Fitting a helical minibinder to an LpdD-like protein

A tryptophan stands out from a strand of the target, an LpdD-like chaperone-like domain-containing protein from Bacillales. It belongs to a site built mainly of strands, where hydrophobic side chains are joined by a few charged ones. The binder is a helical miniprotein of 91 residues. All structures and binding effects described here are computed, not measured.

Target sequence: MSGIEIDIRRVSMGRDVVFIVTGGTAHLGAAAVACGEDGRIVHASAWKLPGHREEELAAELAAMAALSLGRTVAVLAGIHLDRPTRLEIEEAVAAARSRMRQALDEFSC

Starting binder sequence: MEEERRERERREAIEEMKALIRRLSKLEKRAEEKGKEEIRKGARFFRKILRLFVRSVEENPEESSKYTKDVRIVADILRQVAKRLERELNQ

Predicted starting complex, target first:
């Protein structure tokens, strides 16, 4: 099983939060914003550079964090795997979810 | 003196983000004129994100003063994105 390392860096932006998610030979490939309020997402949008596939992951992580924090969250994602297998992609996604959960646990009061 | 330095750094970070907003606005317009839809979308998306960040930092001066280094890191990342999009537009 590949042990790709996913890193998540939290950046506070006033009350809003930015998470920088990197893995592999990372450079930014996608970004997403989600706004959480009263236990629901009131705004969400995402964007990707052409040729990148991190958009769905970035959107998922942003929504997860925004729901958990009740704040506006941006995710800047750069996860690049060299010709990954389907399993390697799934492992990277699972690692990113796990690291985001850890980051959110550390954030809570 | 420390409080004055933090406030100066916060204002500088805000002005950096505002300058980047203007840069992305120009990029969005040029991308529209050239029919480069994906670049236009990117410029608009990051311009909107930066507007949210500027508002949040301006509205939370005490809290954001503690994290101005981190705010500037995000601004640096987005500046590199803007440069990348500008290069793609000129291809």
């Amino acid at each position: 099983m590949s042990g790709i390392e996913i890193d998540i860096r939290r950046v506070s932006m006033g009350r809003d939060v930015v998470f920088i998610v990197t893995g592999g030979t990372a450079h930014l490939g996608a970004a997403a914003v989600a706004c959480g309020e009263d236990g629901r997402i009131v705004h969400a949008s995402a964007w990707k550079l052409p040729g990148h596939r991190e958009e769905e992951l970035a959107a998922e992580l942003a929504a997860m964090a925004a729901l958990s924090l009740g704040r506006t969250v941006a995710v800047l994602a750069g996860i690049h795997l060299d010709r990954p297998t389907r399993l390697e992609i799934e492992e990277a996604v699972a690692a990113a979810r796990s690291r985001m959960r850890q980051a959110l646990d550390e954030f809570s009061c | 003196m420390e409080e004055e330095r933090r406030e100066r750094e916060r204002r500088e970070a805000i002005e950096e983000m505002k300058a980047l907003i203007r840069r992305l606005s120009k990029l969005e317009k040029r991308a529209e004129e050239k029919g480069k839809e994906e670049i236009r979308k990117g410029a608009r998306f990051f311009r909107k994100i930066l507007r949210l960040f500027v508002r949040s930092v301006e509205e939370n001066p005490e809290e954001s003063s503690k994290y101005t280094k981190d705010v500037r890191i995000v601004a640096d990342i987005l500046r590199q994105v803007a440069k990348r999009l500008e290069r793609e537009l000129n291809q």

The starting binder meets the target with its second and third helices. From helix 2, Phe45 and Phe46 lie against the tryptophan, target Trp47, while Phe53 covers target Met13, Val18 and Ala74. Helix 3 runs across the site from Tyr67, beside target Ser12, to Leu85, beside target Trp47. Each variant is made from the best design so far and compared with it.

The first variant, Leu85→Tyr in helix 3, scores below the starting design. The leucine rests on target Trp47, whereas the tyrosine variant cannot be placed on the target reliably. A larger, more polar ring may fit poorly here, and leucine stays.

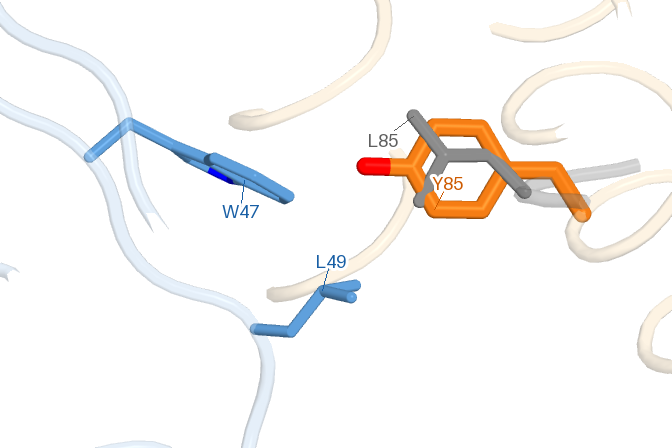
Leu85→Tyr beside target Trp47 and Leu49, with the old side chain in gray, the new one in orange and target residues in blue. Each close-up shows one of several predicted models, with close polar atoms joined by dashes; a bond that most other predictions lack is treated as absent in the text.

With Tyr67→His, earlier in the same helix, the modelled interface improves greatly. Both rings lie against target Ser12, and elsewhere the backbone of binder Glu38 gains a hydrogen bond to target Trp47. The smaller ring may let the binder settle better, although the local contact does not explain so large a gain. His67 is carried forward.

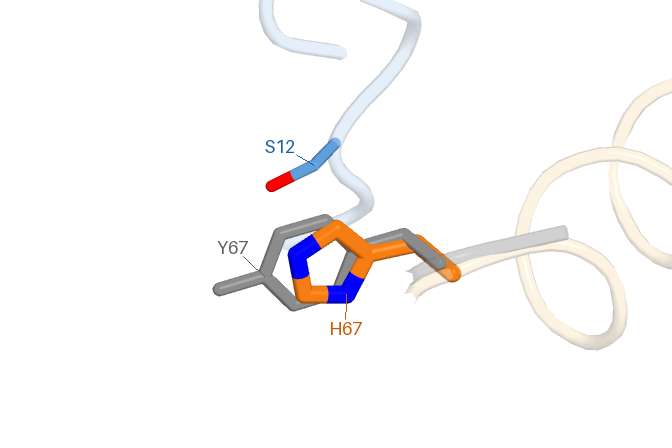
Tyr67→His next to target Ser12.

Asp70→Tyr, also in helix 3, is predicted to be severely damaging. The aspartate forms a salt bridge with target Arg9 and touches target Val11; with tyrosine, no dependable bound arrangement emerges. Losing the charge pair, adding bulk, or both could be responsible.

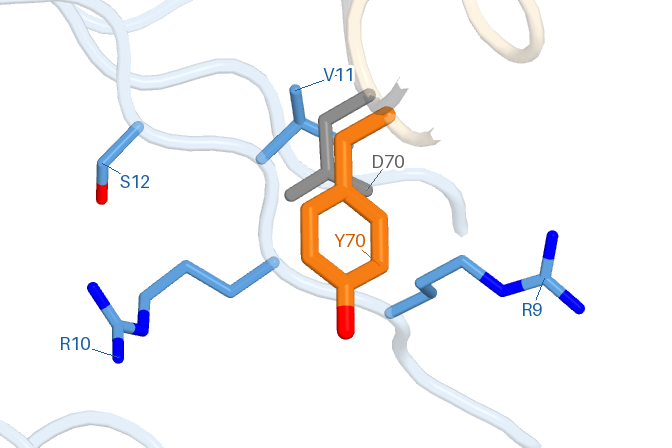
Asp70→Tyr with target Arg9, Arg10, Val11 and Ser12.

In helix 2, Leu52→Ala scores far below the best design so far. Either side chain only grazes target Asp16, so the interface contacts offer no explanation. The leucine's bulk may instead support the binder's own packing.

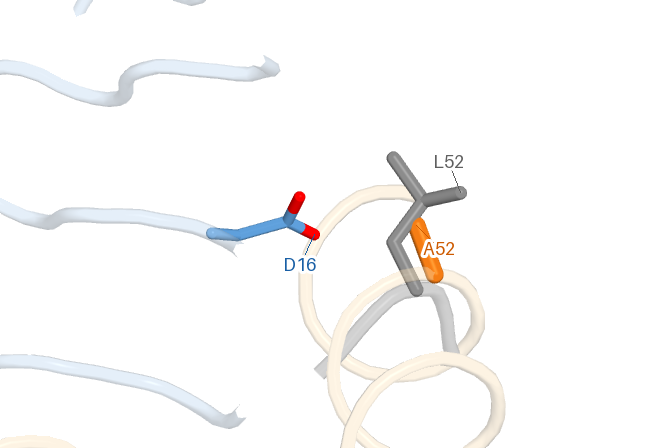
Leu52→Ala near target Asp16.

The next variant combines Val57→Leu in helix 2, Asn60→Ala in the following loop and Val71→Ile in helix 3, and is predicted to boost binding. Positions 57 and 71 still press on target Met13, now with larger side chains, and Met17 of binder helix 1 joins them. Position 60 shifts from target Arg15 to Gly14. Binder Ser56 trades hydrogen bonds to the backbone of target Met13 and Arg15 for one to target Asp16, and the bond from binder Glu38 to target Trp47 disappears.

Fuller enclosure of the flexible, hydrophobic target methionine is a plausible reason for the gain, but no single replacement can be credited. All three are kept.

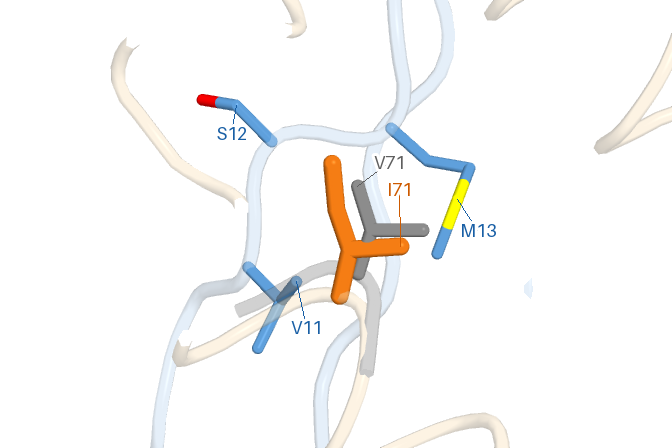
Val71→Ile with target Val11, Ser12 and Met13.

Leu52→Ile leaves the modelled interface about as good as before. Both residues brush target Asp16 and Thr72. Set beside the alanine result, this suggests that hydrophobic bulk matters more here than the position of the branch. Leucine is retained.

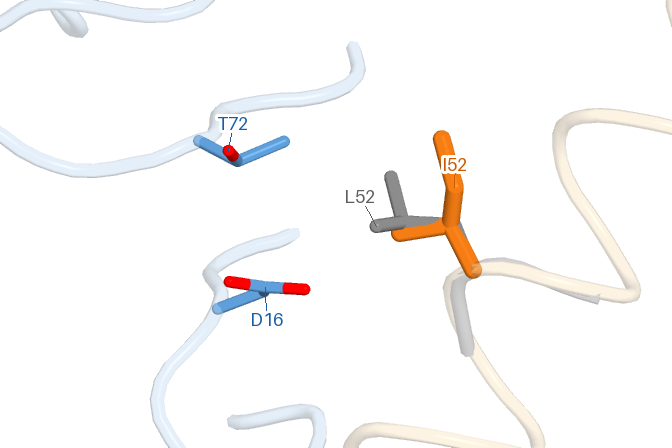
Leu52→Ile near target Asp16 and Thr72.

At the end of helix 2, Glu59→Asp is predicted to be tolerated, without benefit. The glutamate only just reaches target Arg15, and the shorter aspartate has no lasting contact with the target. There seems to be little to lose, and the replacement is not adopted.

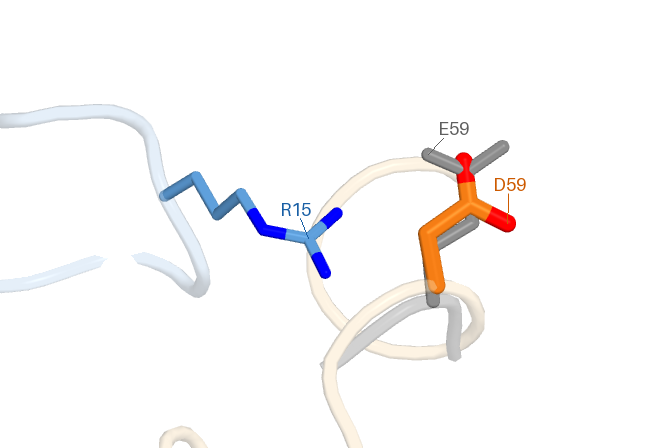
Glu59→Asp near target Arg15.

The loop replacement Ala60→Gly is predicted to diminish binding sharply. Alanine sits against target Gly14, which glycine hardly reaches, and binder Leu78 also loses its contact with target Leu76. Beyond removing a methyl group, glycine frees the backbone, which may loosen the connection between the two binding helices.

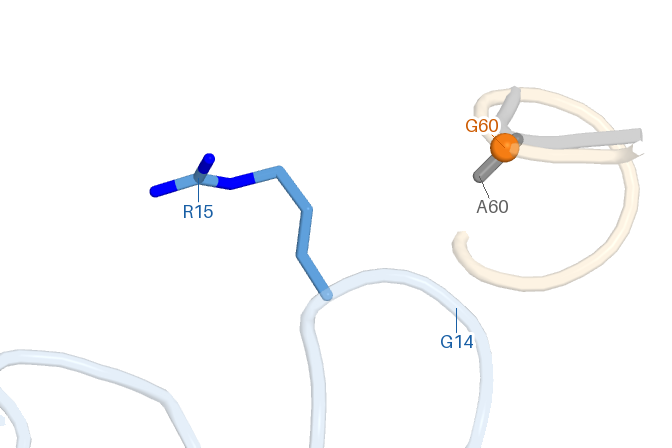
Ala60→Gly beside target Gly14 and Arg15.

Ile49→Leu, in helix 2, scores above the best design so far. Isoleucine packs against target Val33, whereas leucine only skims target Val33, Ala74 and Leu76, and binder Val74 loses its contact with target Val18. These lighter contacts do not account for the gain. Leucine generally suits a helix better than the β-branched isoleucine, which may contribute. Leu49 is carried forward.

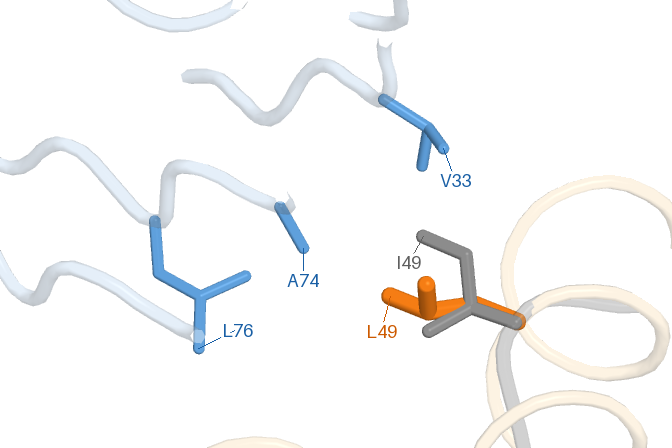
Ile49→Leu with target Val33, Ala74 and Leu76.

Near the end of helix 3, Leu89→Phe scores level with the best design so far and is set aside. Neither residue keeps steady contact with the target, so the ring presumably finds nothing there to cover.

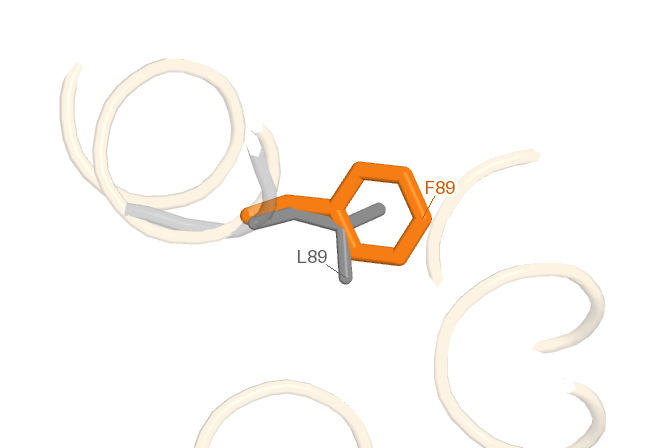
Leu89→Phe, with no target residue close enough to be drawn.

When Phe45→Tyr in helix 2 is combined with Leu78→Lys and Val81→Ile in helix 3, the modelled interface deteriorates severely. Beforehand, Phe45 spans target Ala31, Ala32, Val33, Ser45, Ala46 and Trp47, Leu78 meets target Leu76, and Val81 meets target Leu28. Afterward, the binder's position is too uncertain to assign contacts. A hydroxyl or a charge may be costly to bury on this largely nonpolar surface, and isoleucine may crowd it, but the three effects cannot be separated.

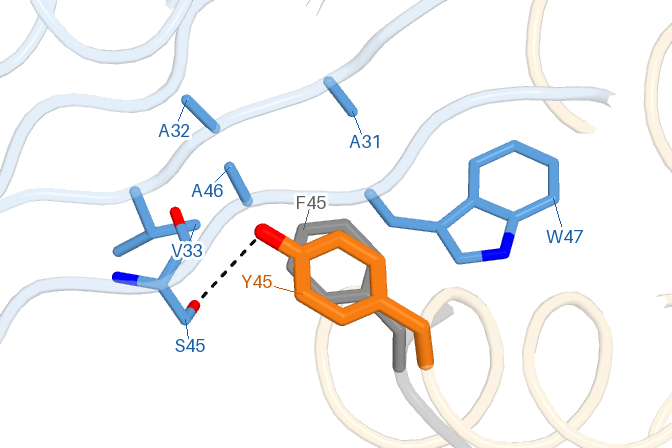
Phe45→Tyr with target Ala31 to Val33 and Ser45 to Trp47.

Leu52→Ile, now made in the design carrying Leu49, is again predicted to be neutral. Either side chain lightly touches target Asp16, Val33 and Thr72. Binder Leu49 settles more closely on target Val33, with no evident benefit, and Leu52 remains.

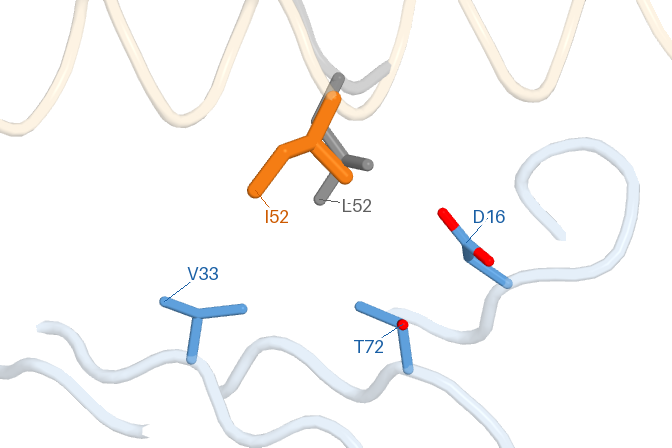
Leu52→Ile near target Asp16, Val33 and Thr72.

Glu59→Ala leaves predicted binding essentially unchanged. In the best design so far, the glutamate now lies against target Arg15 and forms a salt bridge with it. Alanine keeps the packing without the charge pair, while binder Phe45 loses contact with target Ala32. The bridge appears to be worth little, as is common where water competes for charged groups. Glutamate stays.

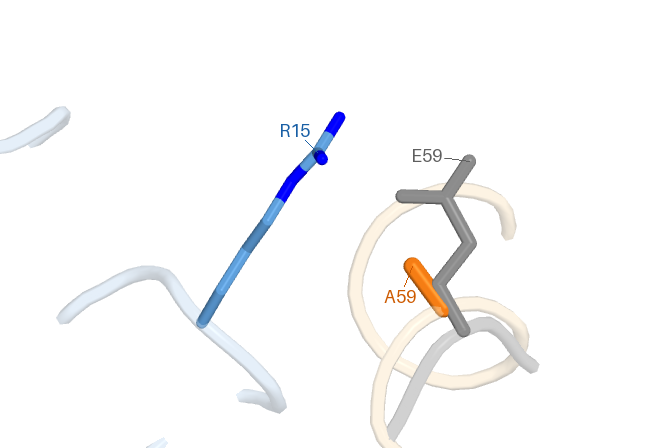
Glu59→Ala beside target Arg15.

Phe45→Val is predicted to be highly damaging. The phenyl ring covers two target strands, from Ala31 to Val33 and from Ser45 to Trp47, but valine reaches only Trp47. Binder Arg84 also parts from target Leu49. This variant isolates position 45, and implies that a small hydrophobic side chain cannot stand in for the broad, flat ring.

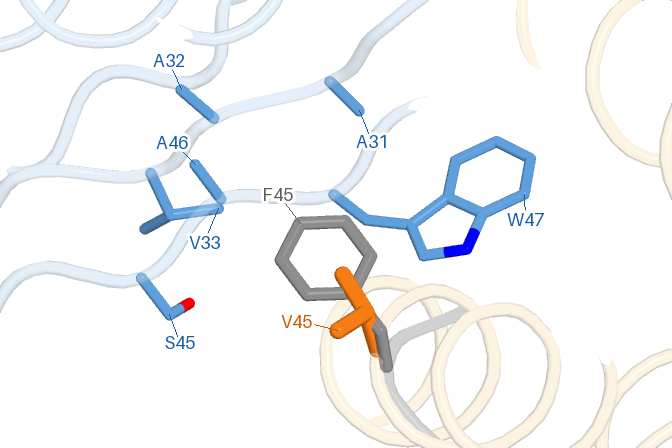
Phe45→Val with target Ala31 to Val33 and Ser45 to Trp47.

One turn earlier in helix 2, Gly42→Tyr scores far below the best design so far. Glycine scarcely meets target Trp47, while tyrosine packs against it and forms a hydrogen bond to the backbone of target Lys48. Binder Phe45 loses target Ala32, but that also happens without penalty in Glu59→Ala, so the contacts leave the result unexplained. Perhaps glycine lets the helix approach the tryptophan closely, and a bulky ring strains that fit even as it adds contacts.

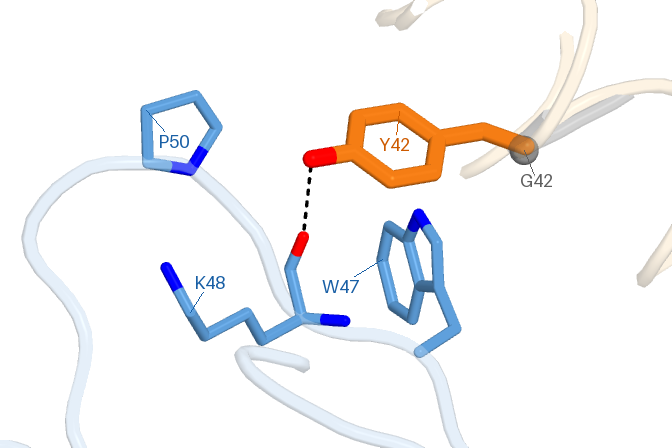
Gly42→Tyr with target Trp47, Lys48 and Pro50.

Glu63→Asn, early in helix 3, is predicted to be tolerated but brings no gain. The glutamate grazes target Ser12 and Gly14, and asparagine makes no persistent contact. Elsewhere, binder Leu52 closes on target Asp16, binder His67 gains a hydrogen bond to the backbone of target Ser12, and binder Ala60 loses its packing against target Gly14. These shifts may be minor or may cancel, and Glu63 is retained.

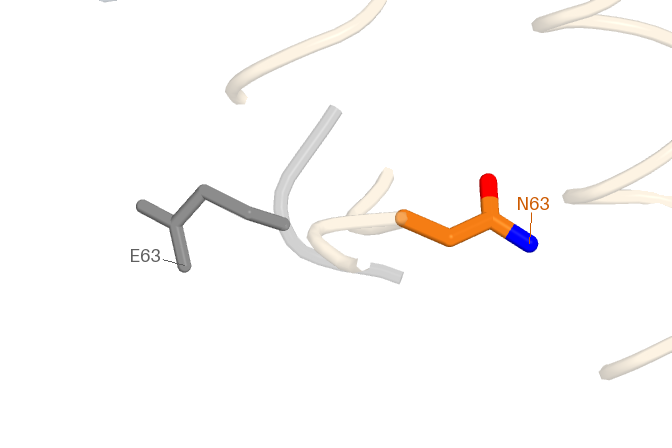
Glu63→Asn, with the old binder laid onto the new pose and no target residue close enough to be drawn.

Arg84→Lys, in helix 3, scores about the same as the best design so far and is not adopted. Both residues rest on target Leu49, probably through the hydrocarbon stretch that each carries below its charged tip.

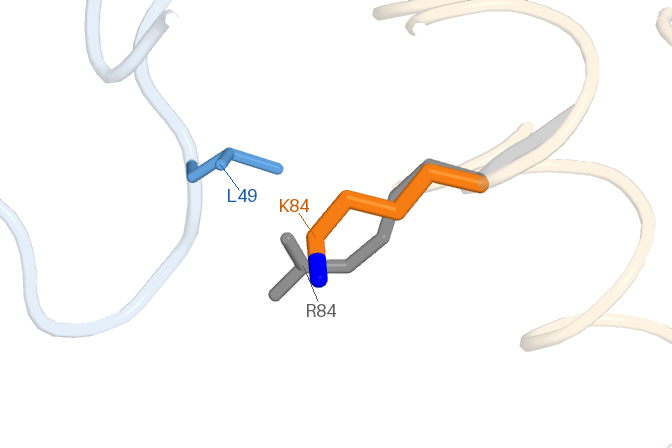
Arg84→Lys beside target Leu49.

The best design overall carries Ile49→Leu, Val57→Leu, Asn60→Ala, Tyr67→His and Val71→Ile. It scores far above the starting design, and its interface is predicted with confidence.

Final binder sequence: MEEERRERERREAIEEMKALIRRLSKLEKRAEEKGKEEIRKGARFFRKLLRLFVRSLEEAPEESSKHTKDIRIVADILRQVAKRLERELNQ

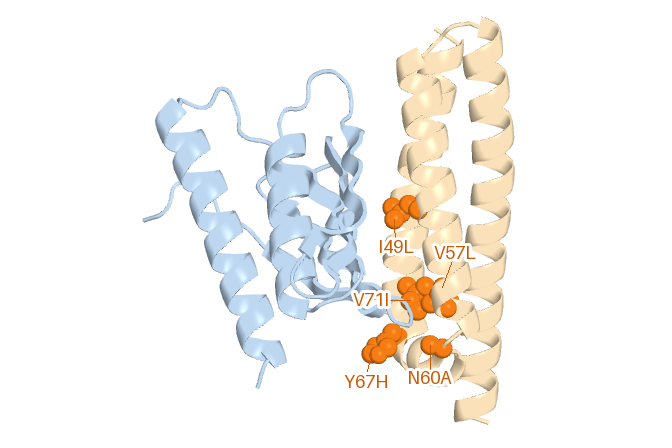
The whole final complex, with the target in pale blue, the binder in pale orange and the side chains that differ from the start as orange spheres.

The predictions favor a binder that covers two hydrophobic regions of this target. Around target Trp47, the binder supplies the aromatic rings of Phe45 and Phe46, with glycine preferred over a bulky ring at position 42. Around target Met13, it supplies Met17, Phe53, Leu57, Ile71 and Val74, although Leu57 and Ile71 are predicted to be advantageous only as part of a group with Ala60. Binder Ile77, Leu78 and Val81 extend the aliphatic surface over target Ile20, Leu28 and Leu76. The models also prefer aspartate to tyrosine at binder position 70, opposite target Arg9, along with histidine at 67, leucine at 49 and either leucine or isoleucine at 52.

The replacements tried at binder positions 59, 63, 84 and 89 make little predicted difference. What the predictions disfavor is shrinking Phe45 or Leu52, putting glycine in the loop at 60, placing tyrosine at 42, 70 or 85, and combining Tyr45, Lys78 and Ile81 on the binder's hydrophobic face.